# Shaping a nanobody interface with a bacterial immunity protein

The starting design is a 113-residue nanobody that meets its target mainly through two loops, CDR1 and CDR3. The target is a bacterial Immunity protein 63 domain-containing protein, and the sequence used here may be one domain of it.

Target sequence: MPDFTRDEILLRACKALVYNFANQVEEGRDVVHTRTFNYFLHPEDRYVYYGASVSVTDETKNHPEHAVPCAVLINECFRLLKEDKLSHDQIAHLLKKHWKIVRITKEESKKLDFELGYKSKMPDGWSFEEGDTFERFKLGKSS

Starting nanobody: DVQLQASGGGSVQAGGSLRLSCVASQNNYVALEEGWYRQVPGSQRERVALIEDGKTKYAGSVEGRFTISRDNAKNSIYLQMNNLKPEDSAVYYCRAEFMTEYWGQGTQVTVSS

Predicted complex (target, then binder):
């Protein structure tokens, strides 16, 4: 059997997640814990790790940060499934696009959480369908 | 501390080529903006080439002659400079920014007529 690439495994996981969410919509349910992502692909960052902020060094304290908060990923998938205008495959590709982890410094994390208020949301006007995965971080730029 | 190491400068005759490299100290880094700038003594640092959102932008004076690229496996960006002119002589600096900007130390390019 051919080996699957990391990218193929990620897409297959996204398709499985969307299928599961679609079943839940049919059953009248739409609540999923954000830990679901790590359960589908463990360890999660092996598959969705995008890289470390240029500010991260071996000596800086840092942690994994979802470029798009997991709560947003979940809520947008359920919204699109309920709207029933995009195929499951299209929704899975959007999920794959946005399901990314970047390691950022604690200072960068505090900026997102406290100064900008984007711990669990994307900026106003951002769209799951067309928006930039990294928009939350762009608003944190010093320049 | 974050280090960007610029290299590949040198002396070349007009019409020649050089390839600049900028290597980041950490592996697999991500930047929201990265690129090359240049400065002649007594002038402001000017943007030469930029990568932002996967798209490249160039100063008009270098378009068609210079190409910026990125090699993620090597944590590097490059500036391929072809058909060099004496007015391209400058110190070239690389820059990378995620939420904070960082600059390389510069590499001298000297183009003789």
């Amino acid at each position: 059997m051919p080996d699957f690439t990391r990218d193929e495994i990620l897409l297959r996981a996204c398709k499985a997640l969307v299928y599961n969410f679609a079943n839940q919509v049919e059953e009248g349910r739409d609540v999923v814990h954000t830990r679901t992502f790590n359960y589908f692909l463990h360890p999660e960052d092996r598959y969705v790790y995008y890289g470390a902020s240029v500010s991260v060094t071996d000596e800086t304290k840092n942690h994994p940060e979802h470029a798009v908060p997991c709560a947003v990923l979940i809520n947008e998938c359920f919204r699109l499934l309920k709207e029933d205008k995009l195929s499951h495959d299209q929704i899975a590709h959007l999920l794959k696009k946005h399901w990314k982890i970047v390691r950022i410094t604690k200072e960068e994390s505090k900026k997102l959480d406290f100064e900008l208020g984007y711990k669990s949301k994307m900026p106003d006007g951002w769209s799951f369908e067309e928006g930039d995965t990294f928009e939350r971080f762009k608003l944190g730029k010093s320049s | 501390d974050v280090q960007l190491q610029a290299s590949g400068g040198g002396s070349v005759q007009a019409g020649g080529s050089l390839r600049l490299s900028c290597v980041a100290s950490q592996n697999n880094y991500v930047a929201l903006e990265e690129g090359w700038y240049r400065q002649v003594p007594g002038s402001q640092r000017e943007r030469v080439a930029l990568i932002e959102d996967g798209k490249t932008k160039y100063a008009g004076s270098v378009e068609g002659r210079f190409t910026i690229s990125r090699d993620n496996a090597k944590n590097s960006i490059y500036l391929q400079m072809n058909n060099l002119k004496p007015e391209d002589s400058a110190v070239y600096y690389c820059r990378a920014e995620f939420m904070t900007e960082y600059w390389g130390q510069g590499t001298q390019v000297t183009v003789s007529s």

Residues are numbered sequentially along each chain, without an antibody numbering scheme. In CDR1, binder N28 and V30 form backbone hydrogen bonds along the target's A52 to V54 stretch, while binder L32 rests against target F137, K138 and K141. In CDR3, binder F98 and M99 lie against largely nonpolar surfaces, and binder E97 reaches the target's C-terminal tail.

Every structure described here is computed, and every gain, loss or lack of change is likewise an estimate rather than a measurement. Each step edits the reference, meaning the best design so far, and is compared with it.

## The CDR1 backbone and the CDR3 loop

Step 1 makes the edit N28T in CDR1, and the design ranks far lower. Binder N28 pairs its backbone with that of target A52, whereas the threonine variant cannot be placed reliably on the target. A backbone bond can still depend on the side chain: threonine branches close to the main chain and may favor a different loop shape.

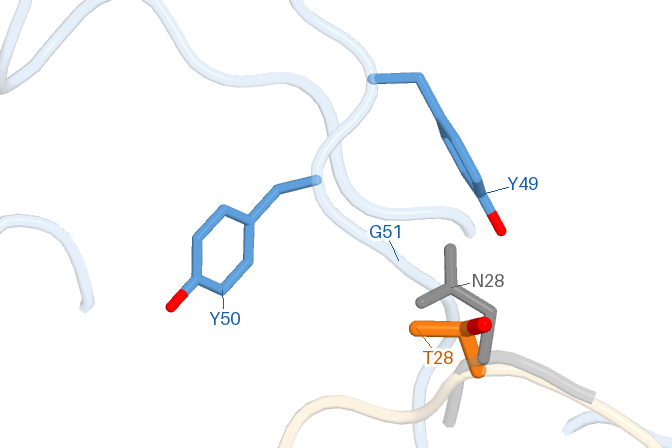
N28T is shown near target Y49, Y50 and G51, with the old side chain in gray, the new one in orange and target residues in blue. Only one of the repeated predictions is pictured each time, with dashes for its possible hydrogen bonds; only those that persist from model to model count as bonds in the text.

Step 2 introduces M99A in CDR3, which comes out far behind in the prediction. The methionine lies against target E108, K111, L112 and G140, and its backbone bonds to target S142. With alanine, no dependable binding arrangement emerges, plausibly because a lone methyl group cannot span that surface.

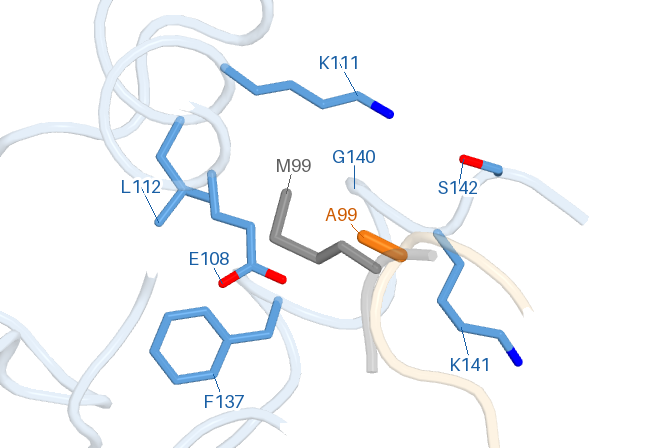
The M99A variant is laid onto the earlier design's pose, among target residues including E108, K111, L112 and G140.

With K57E/E101S in step 3, the modelled interface deteriorates. Binder position 57, in CDR2, has no steady target contact before or after, and position 101, in CDR3, goes from none to grazing target S55. Elsewhere, binder V2 leaves target V54, S55 and T57, and binder D1 approaches the like-charged target D58, although binder A96 and E97 gain some packing. The harm may be indirect and cannot be assigned to either edit.

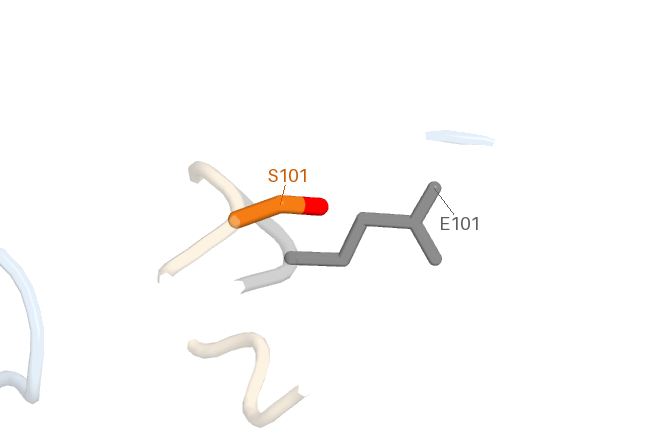
E101S is shown with no target residue close enough to be drawn.

Step 4 combines D53K in CDR2 with F98L in CDR3, and the pair ranks much lower. In the reference, binder D53 forms a salt bridge with target K138 while sitting near the acidic target D132, and binder F98 covers target S53, V102, I104 and F137. The variant has no reliable placement. Reversing the charge, removing the aromatic ring or both could be responsible.

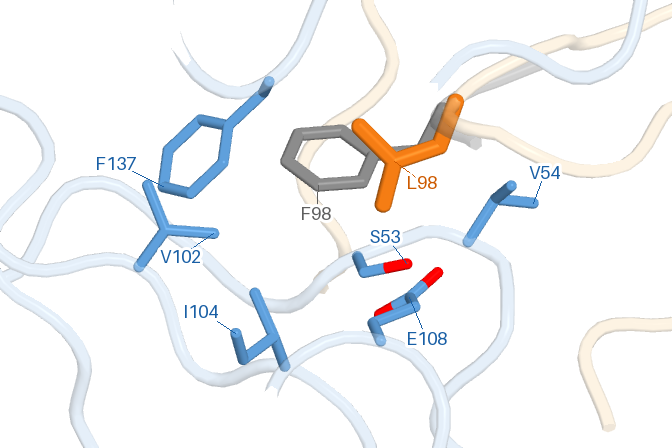
F98L is laid onto the earlier design's pose beside target residues including S53, V102, I104 and F137.

In step 5, E97M puts the design far behind in the prediction. This CDR3 glutamate leans on target K141 and hydrogen-bonds to target S143. Methionine has a similar reach but lacks the carboxylate, so the variant's uncertain placement suggests that the target's tail needs a polar partner.

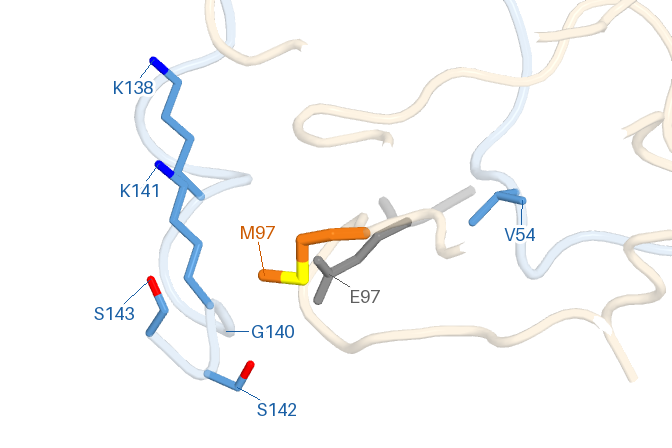
E97M appears with target V54, K138 and the stretch from G140 to S143.

Step 6 tries M99S, and the modelled interface deteriorates sharply. No trustworthy pose replaces the one in which methionine meets target E108, K111 and L112. Serine can form hydrogen bonds, but like alanine it is probably too short to cover the leucine and the carbon stems of its charged neighbors.

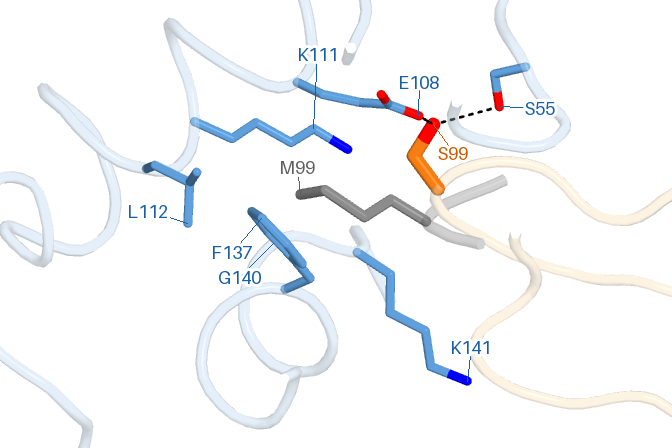
M99S is shown among target residues including E108, K111, L112 and F137.

The edit in step 7 is M99F, which also ranks far lower. Phenylalanine is large and nonpolar, yet the variant finds no convincing position on the target. Taken with alanine and serine, this suggests that the surface around target L112 suits a long, flexible chain better than a short one or a rigid ring. The starting design is still the reference.

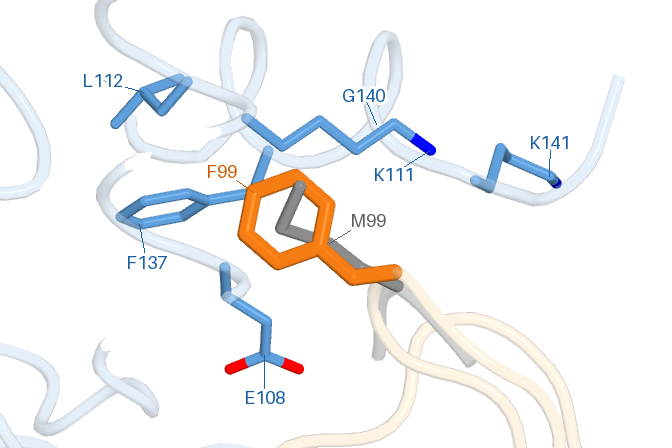
M99F is drawn beside target residues including K111, L112, F137 and G140.

## The S55 loop and the F137 helix

Step 8 makes Y102N at the end of CDR3, and the modelled interface improves. The tyrosine rests on target V54 and S55 and hydrogen-bonds to S55; the smaller asparagine keeps only the hydrogen bonding. Meanwhile binder A96 meets target V54, binder E97 meets target S142, and the backbone of binder M99 bonds to target K111, while binder V2 loses its contacts. Removing the ring may let CDR3 settle more closely. Y102N is carried forward.

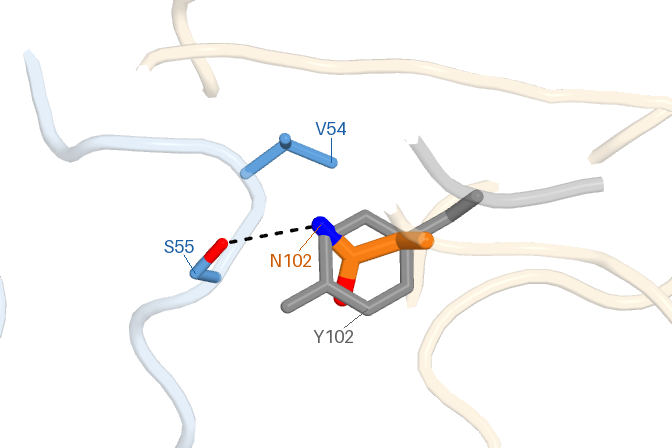
Y102N is shown next to target V54 and S55.

In step 9, Q26N in CDR1 leaves the ranking essentially unchanged. In the current reference the glutamine hydrogen-bonds to the backbone of target V56. Asparagine bonds to the backbone of target S53, V54 and V56 and also lies against V56. These extra contacts bring no clear predicted advantage, so the edit is not kept.

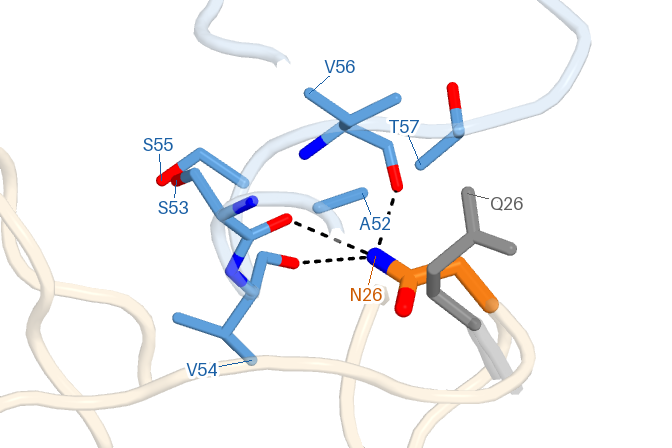
Q26N appears alongside the target stretch from A52 to T57.

Step 10 applies F98L/M99F, and the design comes out far behind. In the reference these neighbors cover a surface running from target V102 and I104 to L112, and both touch target F137. Moving the aromatic ring along by one position keeps the pair hydrophobic but leaves the pose unresolved. M99F was damaging alone in step 7, so this result says little about F98L.

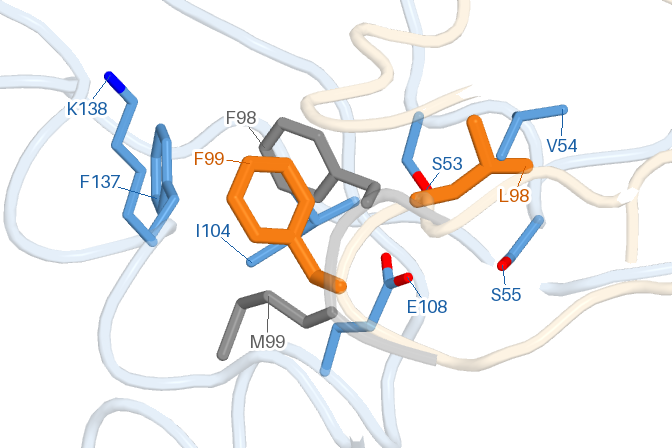
The F98L/M99F variant is laid onto the earlier design's pose near target residues including S53, I104, E108 and F137.

Step 11 joins two CDR1 edits, Q26N/L32F, and comes out ahead in the prediction. Binder N26 makes the same contacts as in step 9. At position 32, leucine touches target F137, K138 and K141, whereas phenylalanine touches target F134, F137 and K138. Binder A31 also gains target V54, binder F98 gains target E108, and binder D53 is no longer close to target D132.

Because Q26N alone was neutral on the same reference, the gain probably comes from L32F, whose ring can nestle against the target's phenylalanines, though the edits may cooperate. Both enter the reference.

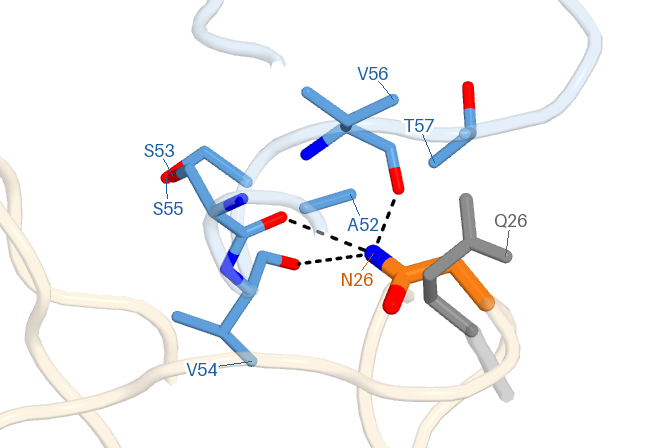
Q26N, one edit of the pair, is shown with target residues A52 through T57.

With F98N in step 12, the design ranks far lower. Binder F98 spans target S53, V102, I104, E108 and F137, but asparagine only brushes target F137 and K138, and the nanobody adopts a different pose. A small polar amide is a poor match for this mostly nonpolar patch, which suggests that the ring helps fix the whole binder's orientation.

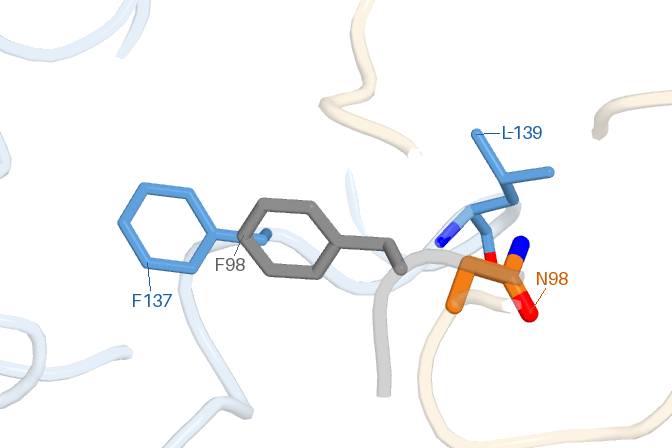
F98N is shown near target F137 and L139, with the old binder laid onto the new pose.

## Around target K141, Y49, V54 and F134

Step 13 makes E52Q/A96G, and the modelled interface deteriorates greatly. In CDR2, the salt bridge from binder E52 to target K141 gives way to a faint touch from the neutral glutamine. In CDR3, glycine scarcely reaches target V54, where alanine had rested. The pose shifts, separating binder Q3 from target T57 and breaking the bonds from binder N26 to target S53 and V56. Lost charge and a more flexible loop are both plausible causes, and this step cannot separate them.

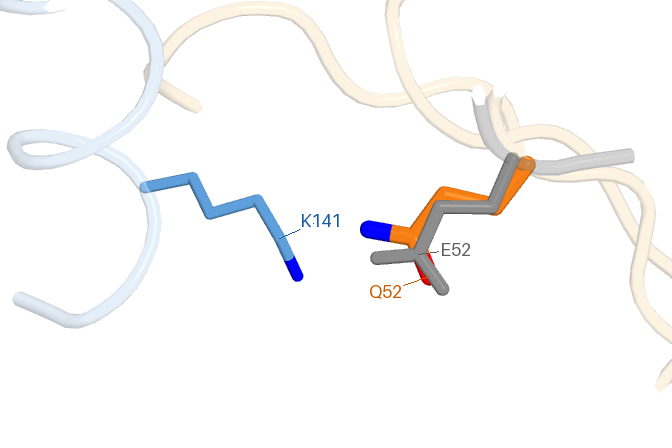
E52Q is drawn with target K141.

Step 14 introduces N28D, which finishes about level with the reference and is not retained. Aspartate preserves the backbone pairing with target A52 and adds packing and hydrogen bonding with target Y49. Binder D1 picks up target T57, while binder E97 loses a bond to target S143. Aspartate closely resembles asparagine in outline, so the contrast with threonine suggests that shape matters more than charge here.

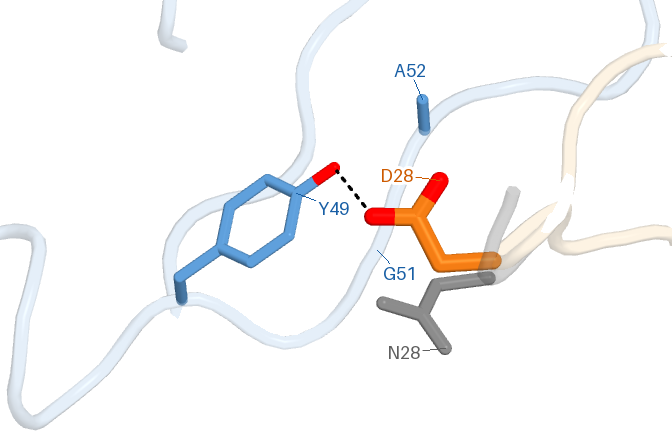
N28D appears beside target Y49, G51 and A52.

In step 15, A96M ranks higher and becomes part of the reference. Both side chains lie against target V54, and the only new contact elsewhere is packing between binder E33 and target K141. The contacts alone do not clearly explain the gain, though the longer methionine may cover the nonpolar valine more fully.

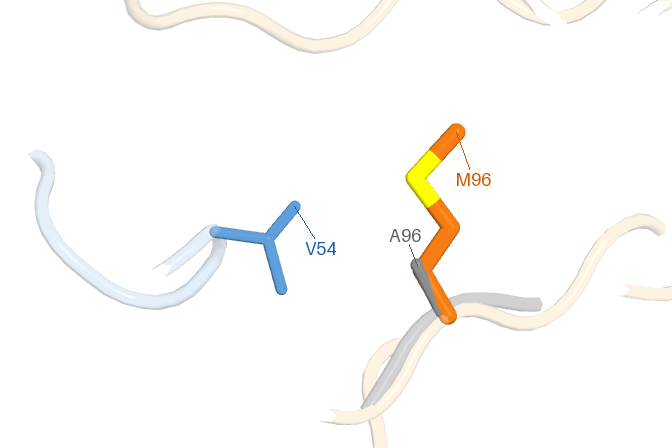
A96M is shown with target V54.

Step 16 places F32P in CDR1, and the design falls far behind in the prediction, so the edit is dropped. Proline touches the same target residues as phenylalanine: F134, F137 and K138. Other contacts are rearranged, with binder V30, M99 and N102 gaining some and binder Q3, A31 and E33 losing some. Proline offers less surface and restricts the backbone, so it may fit the same partners less well.

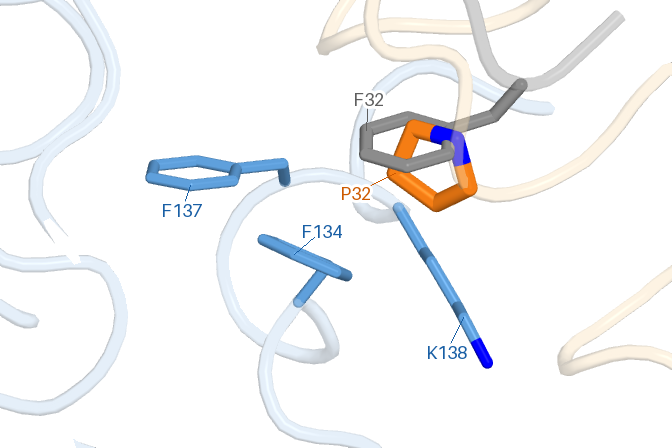
F32P is drawn against target F134, F137 and K138.

## The interface as a whole

The best design carries Q26N/L32F/A96M/Y102N. It ranks far higher than the starting nanobody, and its interface is predicted with confidence.

Final nanobody: DVQLQASGGGSVQAGGSLRLSCVASNNNYVAFEEGWYRQVPGSQRERVALIEDGKTKYAGSVEGRFTISRDNAKNSIYLQMNNLKPEDSAVYYCRMEFMTENWGQGTQVTVSS

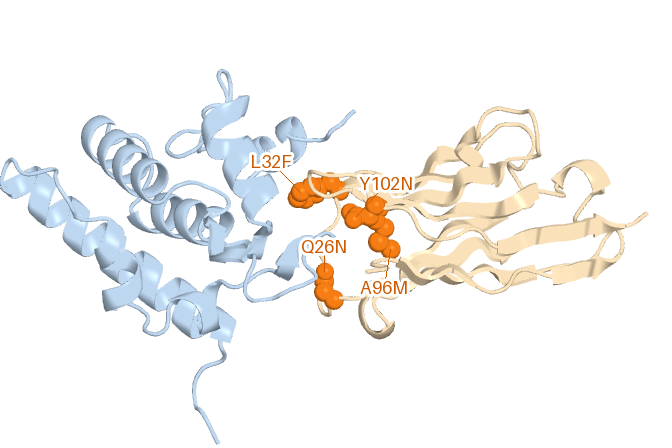
The whole final complex is shown with the target in pale blue, the binder in pale orange and the side chains that differ from the start as orange spheres.

At the center of this interface, the predictions favor hydrophobic side chains of particular shapes. Binder F98 supplies a ring for target V102, I104 and F137, and binder M99 supplies a flexible chain for the helical surface at target E108, K111 and L112. They also favor an aromatic residue at binder position 32, facing target F134 and F137, and methionine over alanine at position 96, facing target V54.

Around that center, the favored designs keep the CDR1 backbone paired with target A52 and V54, with asparagine or aspartate at binder position 28 and either amide at position 26. They use a compact asparagine at binder position 102 for target S55 and retain binder E97 for the tail. Binder E33 and E52 pair with target K141, and binder D53 with target K138, although no step isolates the value of these salt bridges.

The predictions disfavor short or aromatic replacements for binder M99, a small polar residue at position 98, a nonpolar one at 97, threonine at 28 and proline at 32. Added contacts do not reliably raise a design's rank, and the fit of each side chain appears to matter more.